# Mutating a nanobody against a Blautia helix-turn-helix regulator

The target, a helix-turn-helix transcriptional regulator from Blautia, or possibly one domain of it: MGKSPILKESERRICMILKAARVNAGFSQSQVGKVLQVSKSTVSRWERGETPVDEKTKYKLSILYQVDLEQLEFKNQKEK

The starting nanobody: EVQLVESGGGLVQAGGSLRLSCVASGIISSKNYMAWYRQPPGNERDWVATIIRGHTFYADSVKGRFTVSRDNAKNTLYLQMNSLEPEDTATYYCWDHNYKIWGQGTLVTVSS

The site includes the target's helical residues Ala25, Lys34, Val35, Tyr59, Lys60, Ile63 and Leu64, plus loop residues Gly26, Phe27, Gln37 and Gln66. All three of the binder's CDR loops reach it, as does its framework. Numbering runs sequentially along each chain, not by an antibody scheme.

All structures and binding effects here are computed, not measured, and may be mistaken.

Mutations are always in the binder. Each variant is built on and compared with the reference, the best design so far.

## Arg53→Tyr, Phe57→Trp, Tyr58→Phe

Problem: In CDR2, Phe57 rests on target Val35 and Lys60, while Arg53 and Tyr58 graze target Gln66 and Gln37, respectively. Is this variant tighter or looser than the start?

Solution: Looser, by prediction. No reliable pose emerges, so contacts cannot explain why.

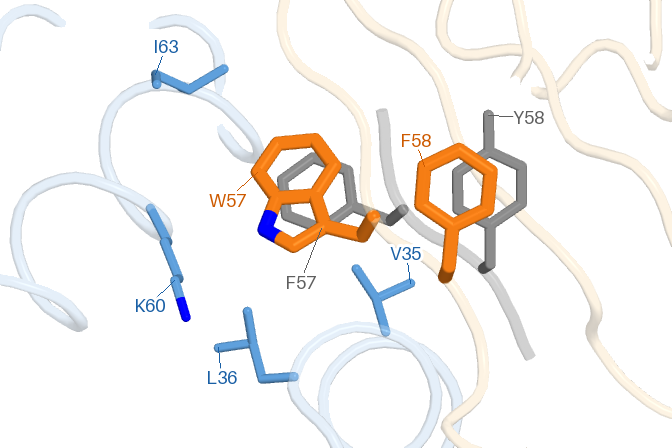
Phe57→Trp and Tyr58→Phe near target Val35 and Lys60, with old side chains gray, new ones orange and target residues blue. In every panel, a dashed line is a polar contact in that particular model; the text counts only contacts that most of the models share.

## Tyr33→Phe, Arg53→Thr, His97→Val

Problem: Tyr33 in CDR1 meets target Phe27 and Leu64, and His97 in CDR3 hydrogen-bonds to target Ala25's backbone. Does replacing both, along with Arg53, strengthen binding?

Solution: No, predicted binding weakens. The pose is uncertain, but valine's side chain cannot make that hydrogen bond.

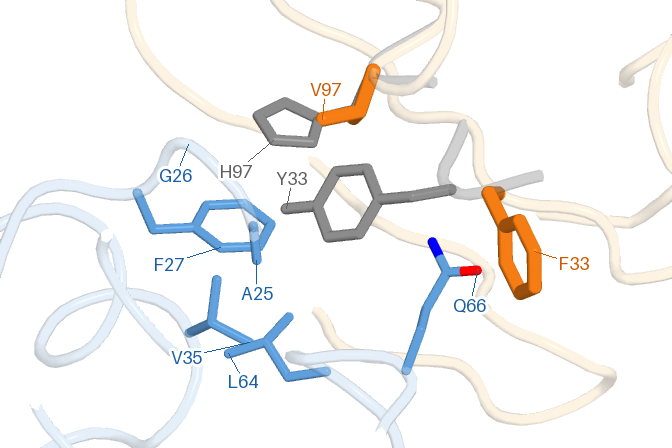
Tyr33→Phe and His97→Val on the reference pose, near target Ala25 and Phe27.

## Ile52→Tyr, Phe57→Ile

Problem: Ile52 in CDR2 lies against target Ile63 and Gln66, and Phe57 covers target Val35. Is this variant likely to gain or lose affinity?

Solution: Likely to lose it. Swapping the aromatic and branched shapes may spoil the fit, though no dependable structure confirms this.

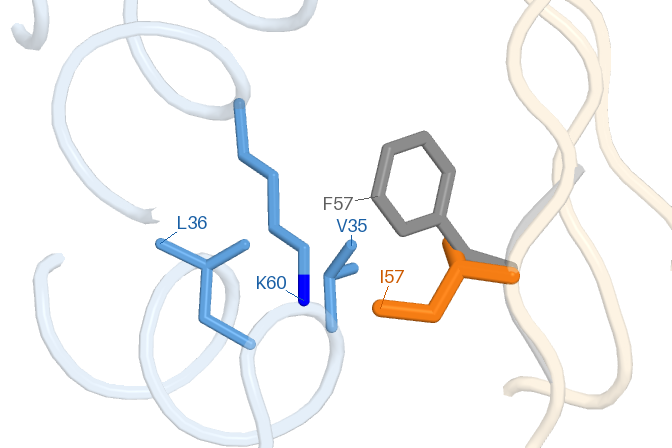
Phe57→Ile on the reference pose, near target Val35 and Lys60.

## Lys31→Tyr, Tyr33→Trp, Asn98→Gln

Problem: Lys31 (CDR1) and Asn98 (CDR3) skim target Gln66, while Tyr33 contacts target Phe27 and Leu64. Do larger side chains make binding tighter or looser?

Solution: Looser, as modelled. Crowding is possible, but the geometry is unresolved.

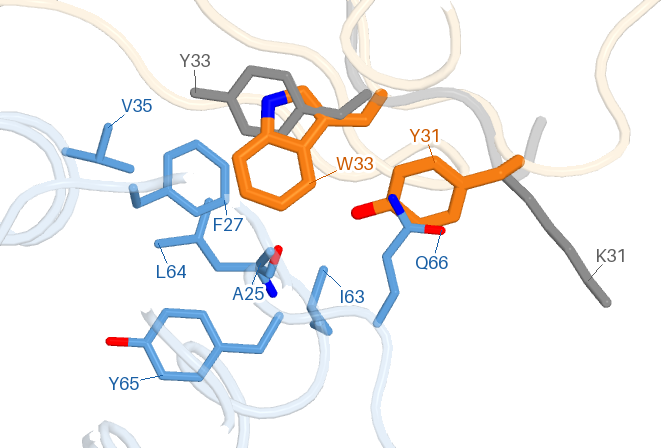
Tyr33→Trp and Lys31→Tyr on the reference pose, near target Phe27 and Gln66.

## Lys31→Pro, Tyr33→Pro, Lys100→Gln

Problem: Tyr33 sits against target Phe27 and Leu64. Lys31 brushes target Gln66, and Lys100 in CDR3 brushes target Ala25. Do these mutations strengthen binding?

Solution: Yes, predicted binding is far stronger, and this becomes the reference. Pro33 settles against target Gln66, which Pro31 grazes, and Gln100 skims target Gly26. Binder His97 trades its packing against Gly26 for a hydrogen bond to that residue's backbone, while binder Asp60 loses its bond to target Gln37. The prolines may stiffen CDR1 in a useful shape, but no mutation is tested alone.

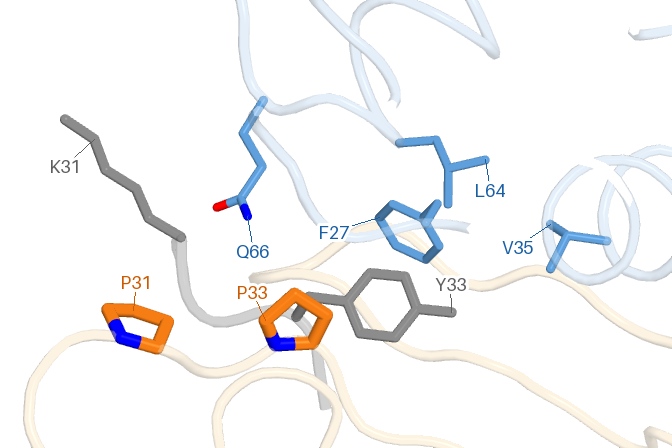
Tyr33→Pro and Lys31→Pro near target Phe27, Leu64 and Gln66.

## Pro33→Tyr, Ile52→Val, Gln100→Lys

Problem: Pro33 meets target Gln66, Ile52 spans target Ile63, Leu64 and Gln66, and Gln100 grazes target Gly26. Is affinity likely to rise or fall?

Solution: Likely to fall sharply. Tyr33 reaches target Phe27 and hydrogen-bonds to target Leu64's backbone, Val52 keeps only target Ile63, and Lys100 stays peripheral. Tyrosine's added contacts apparently cannot offset what is lost.

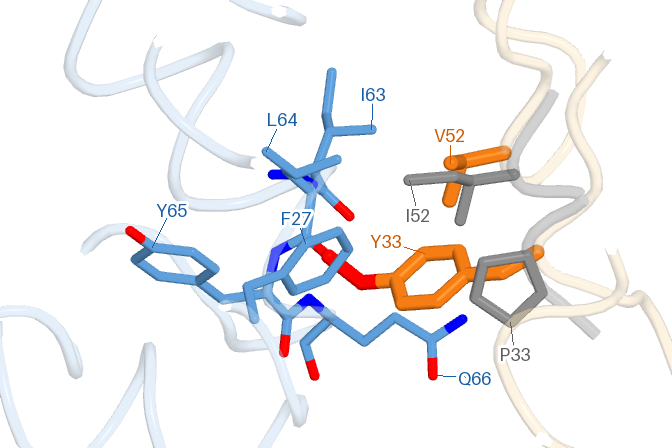
Pro33→Tyr and Ile52→Val near target Phe27, Ile63 and Leu64.

## Ile52→Leu, Phe57→Trp, Gln100→Met

Problem: Phe57 now covers target Val35, Lys60 and Ile63, sharing the last with Ile52. Gln100 makes little contact. Is this variant tighter or looser?

Solution: Far looser in the prediction, with no trustworthy pose. Hydrophobicity alone seems insufficient.

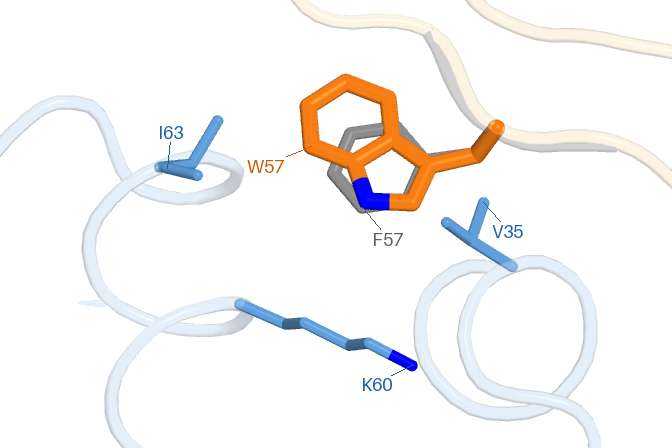
Phe57→Trp on the reference pose, near target Val35 and Ile63.

## Ile52→Ala, His55→Met, Phe57→Leu

Problem: All three original CDR2 side chains press against target Ile63. Does replacing them strengthen binding?

Solution: No, computed binding weakens greatly. The new contacts are unknown, but smaller residues at 52 and 57 could leave gaps.

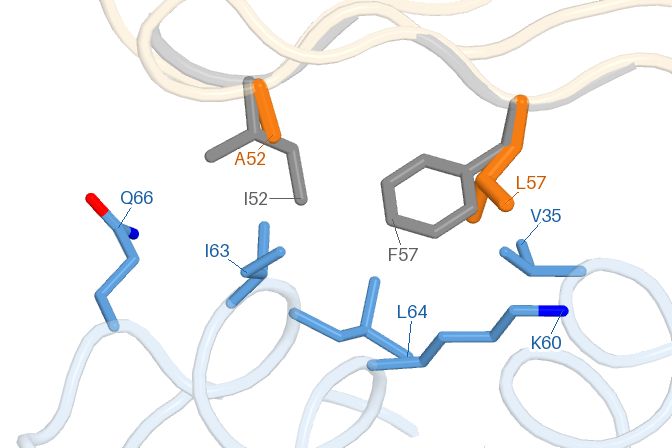
Phe57→Leu and Ile52→Ala on the reference pose, near target Val35 and Ile63.

## Ile52→His, Arg53→Lys, Phe57→Tyr

Problem: Ile52 and Phe57 cover the target's nonpolar patch around Ile63, while Arg53 skims target Gln66. Should affinity rise or fall?

Solution: It is expected to fall steeply. Burying polar groups may be costly, though the model cannot place this variant reliably.

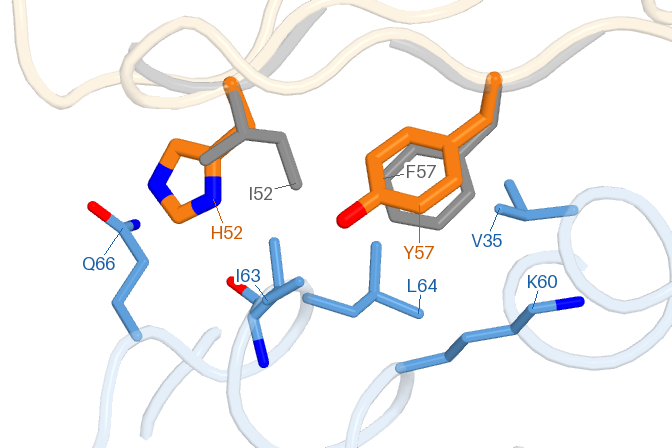
Phe57→Tyr and Ile52→His on the reference pose, near target Ile63 and Leu64.

## Phe57→Leu, Trp95→Gly

Problem: Phe57 contacts target Val35, Lys60 and Ile63, whereas Trp95 in CDR3 has no consistent target partner. Is the variant tighter or looser?

Solution: Much looser, by prediction, and the pose is unclear. Leucine offers less surface, and glycine might destabilize the nanobody itself.

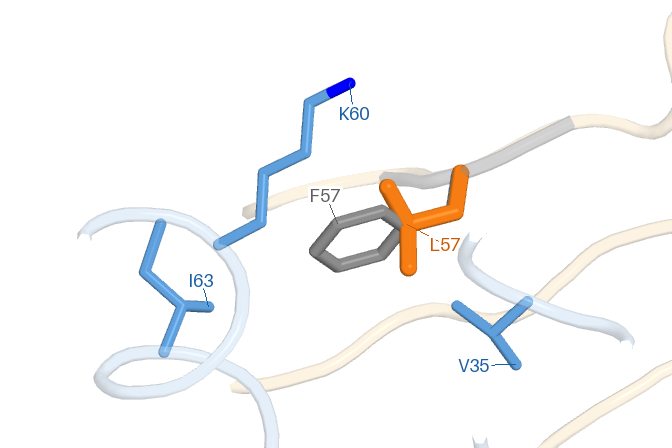
Phe57→Leu on the reference pose, near target Val35 and Ile63.

## Pro33→Tyr, His97→Asn

Problem: Pro33 touches target Gln66, and His97 hydrogen-bonds to the target backbone at Ala25 and Gly26. Does this pair strengthen binding?

Solution: No, modelled binding is far weaker. Asparagine may be too short to keep both bonds, but no firm structure shows this.

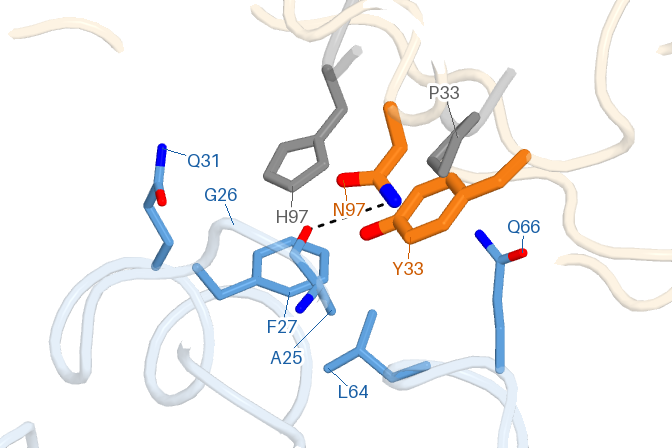
His97→Asn and Pro33→Tyr near target Ala25, Gly26 and Gln66.

## Ile52→Val, His97→Glu

Problem: Ile52 reaches target Leu64, and His97 leans on target Phe27 beside its hydrogen bonds. Is a gain or a loss of affinity likelier?

Solution: A large loss is predicted. Placement is uncertain, though glutamate normally cannot donate side-chain hydrogen bonds as histidine does.

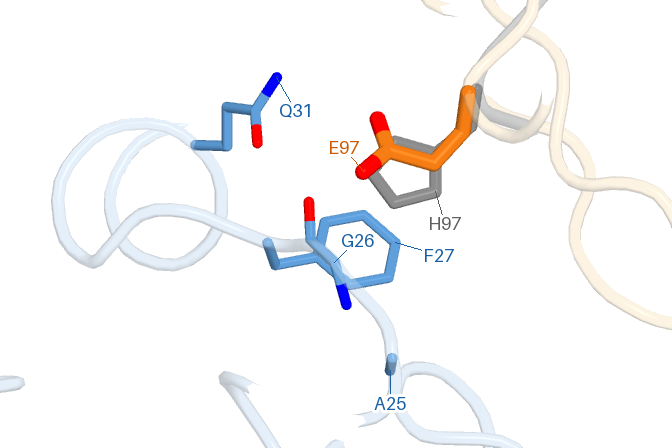
His97→Glu on the reference pose, near target Ala25, Gly26 and Phe27.

## Pro33→Tyr, Arg53→Gly, Tyr99→Arg

Problem: Pro33 rests on target Gln66, which Arg53 brushes, and Tyr99 in CDR3 makes no lasting target contact. Is this variant tighter or looser?

Solution: Looser, as computed. Tyr33 returns to target Phe27 and Leu64, while Gly53 and Arg99 find no steady partners. Binder His97 loses its hydrogen bond to target Gly26, which may contribute.

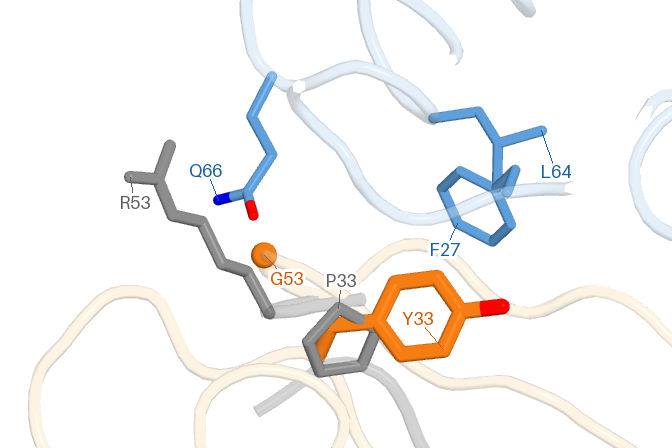
Pro33→Tyr and Arg53→Gly near target Phe27, Leu64 and Gln66.

## Thr50→Tyr, Arg53→Gln, Phe57→Met

Problem: Thr50 in CDR2 only just reaches target Val35, which Phe57 covers, and Arg53 is peripheral. Do these mutations strengthen binding?

Solution: No, predicted binding weakens severely. Without a credible pose, the cause stays open.

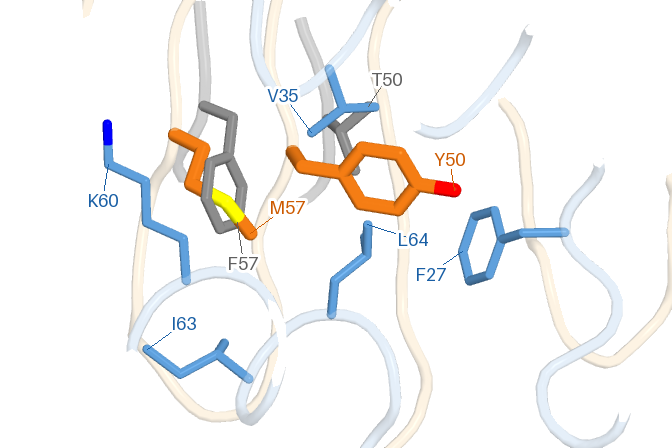
Phe57→Met and Thr50→Tyr near target Phe27 and Val35.

## Arg53→Leu, His55→Met, Phe57→Ile

Problem: The His55 and Phe57 rings meet target Ile63, and Arg53 grazes target Gln66. Is the variant likely to gain or lose affinity?

Solution: Likely to lose a great deal. The flat rings may matter, although the new contacts are unresolved.

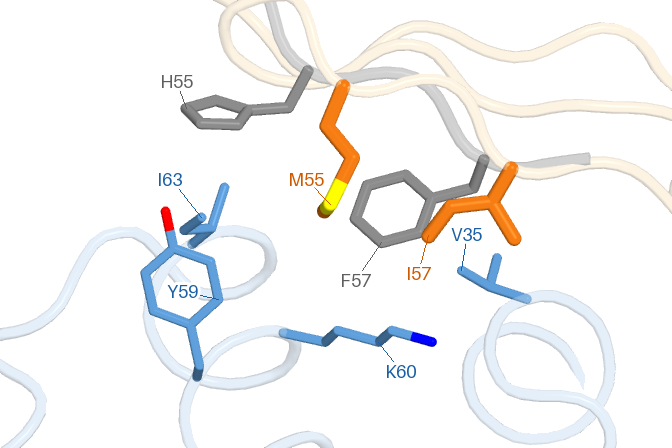
Phe57→Ile and His55→Met near target Tyr59 and Ile63.

## Ile52→Tyr, Arg53→Gln

Problem: Ile52 nestles against target Ile63, Leu64 and Gln66, with Arg53 at the rim. Is this variant tighter or looser?

Solution: Far looser, the model suggests, without settling on a pose. Tyrosine may be too bulky here.

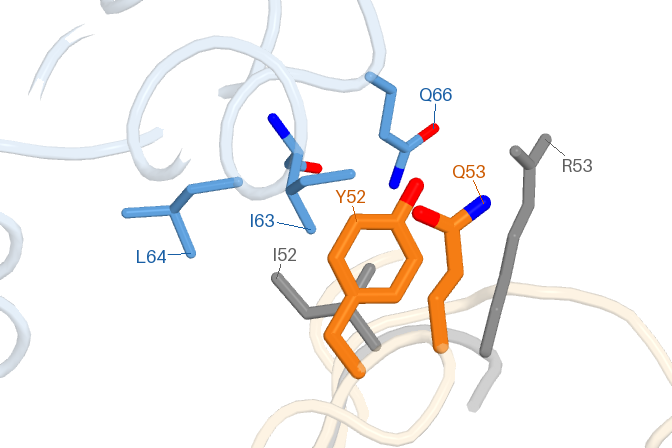
Ile52→Tyr and Arg53→Gln near target Ile63, Leu64 and Gln66.

## Ile52→Gly, His55→Asp, His97→Val

Problem: Ile52 and His55 share target Ile63, while His97 holds the target backbone. Does changing all three strengthen binding?

Solution: No, expected binding is much weaker. The arrangement is uncertain, but packing and hydrogen bonding probably both suffer.

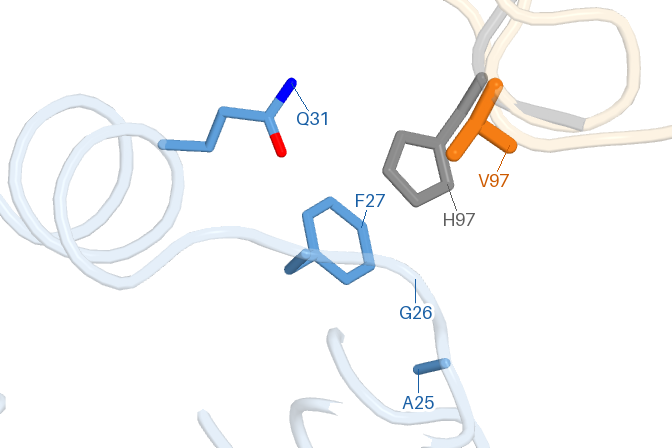
His97→Val on the reference pose, near target Ala25 and Gly26.

## Phe57→Trp, His97→Val

Problem: Phe57 covers target Val35, Lys60 and Ile63, and His97 bonds to target Ala25 and Gly26. Is affinity likely to rise or fall?

Solution: Likely to fall a long way. The binder shifts, and its Trp57 and Trp47 both miss target Val35. Val97 meets target Phe27, Gln31 and Val35, bonding to Gln31 through its own backbone. The new contacts seem a poor substitute for the old.

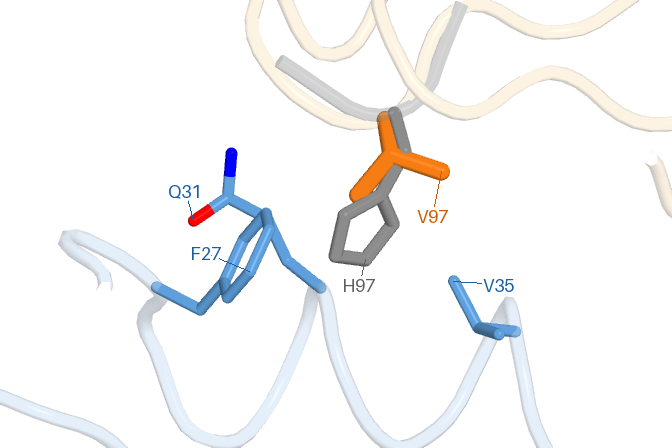
His97→Val near target Phe27, Gln31 and Val35, with the old binder laid onto the new pose.

## Thr50→Met, Tyr99→Arg

Problem: Thr50 lightly touches target Val35, and Tyr99 has no steady target partner. Is this variant tighter or looser?

Solution: Tighter, by prediction, so both mutations are kept. Met50 lies against target Phe27 and Val35, while Arg99 remains unengaged. Binder Pro31 gains a backbone hydrogen bond to target Gln66, and binder Asp46 forms a salt bridge with target Lys34, as in the starting design. Long, flexible methionine plausibly fills a nonpolar gap, though its effect is not separated from arginine's.

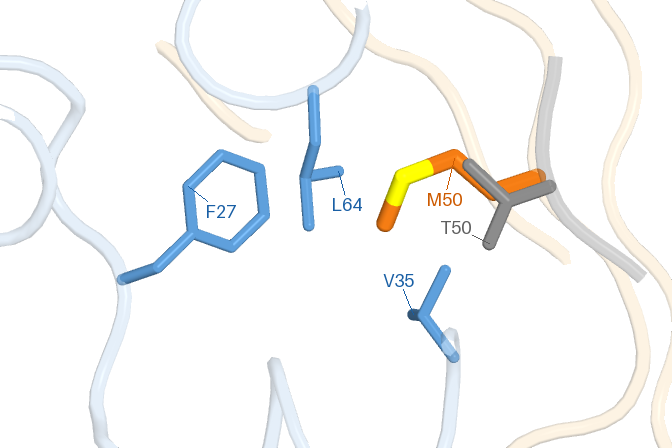
Thr50→Met near target Phe27, Val35 and Leu64.

## What this target wants

The best design: EVQLVESGGGLVQAGGSLRLSCVASGIISSPNPMAWYRQPPGNERDWVAMIIRGHTFYADSVKGRFTVSRDNAKNTLYLQMNSLEPEDTATYYCWDHNRQIWGQGTLVTVSS

It carries Lys31→Pro, Tyr33→Pro, Thr50→Met, Tyr99→Arg and Lys100→Gln. It is predicted to bind far better than the start, with moderate confidence in its interface.

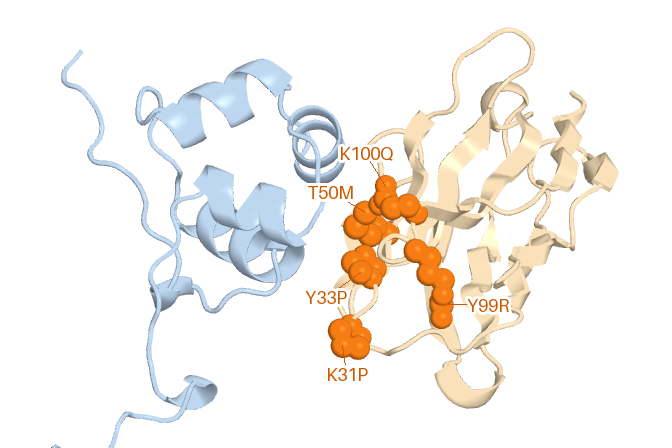
The final complex, with the target pale blue, the binder pale orange and mutated side chains as orange spheres.

The predictions favor closely fitted cover for the target's nonpolar Phe27, Val35, Ile63 and Leu64. CDR2 supplies it with flexible Met50, branched Ile52 and the rings of His55 and Phe57. In CDR3 they favor His97, which both hydrogen-bonds to the target's Ala25 and Gly26 backbone and rests on its Phe27. In CDR1 they favor compact prolines at 31 and 33, which end up against target Gln66 and Phe27, respectively.

The unmutated framework completes the modelled interface: Asp46 pairs with target Lys34, Trp47 covers target Lys34 and Val35, and Asp60 bonds to target Gln37.

The predictions argue against restoring Tyr33 or replacing Ile52, His55, Phe57 or His97. Every such variant fares worse, even with conservative substitutions, although each carries other mutations too. They favor keeping those contacts and adding nonpolar reach where a side chain falls short, as at binder position 50.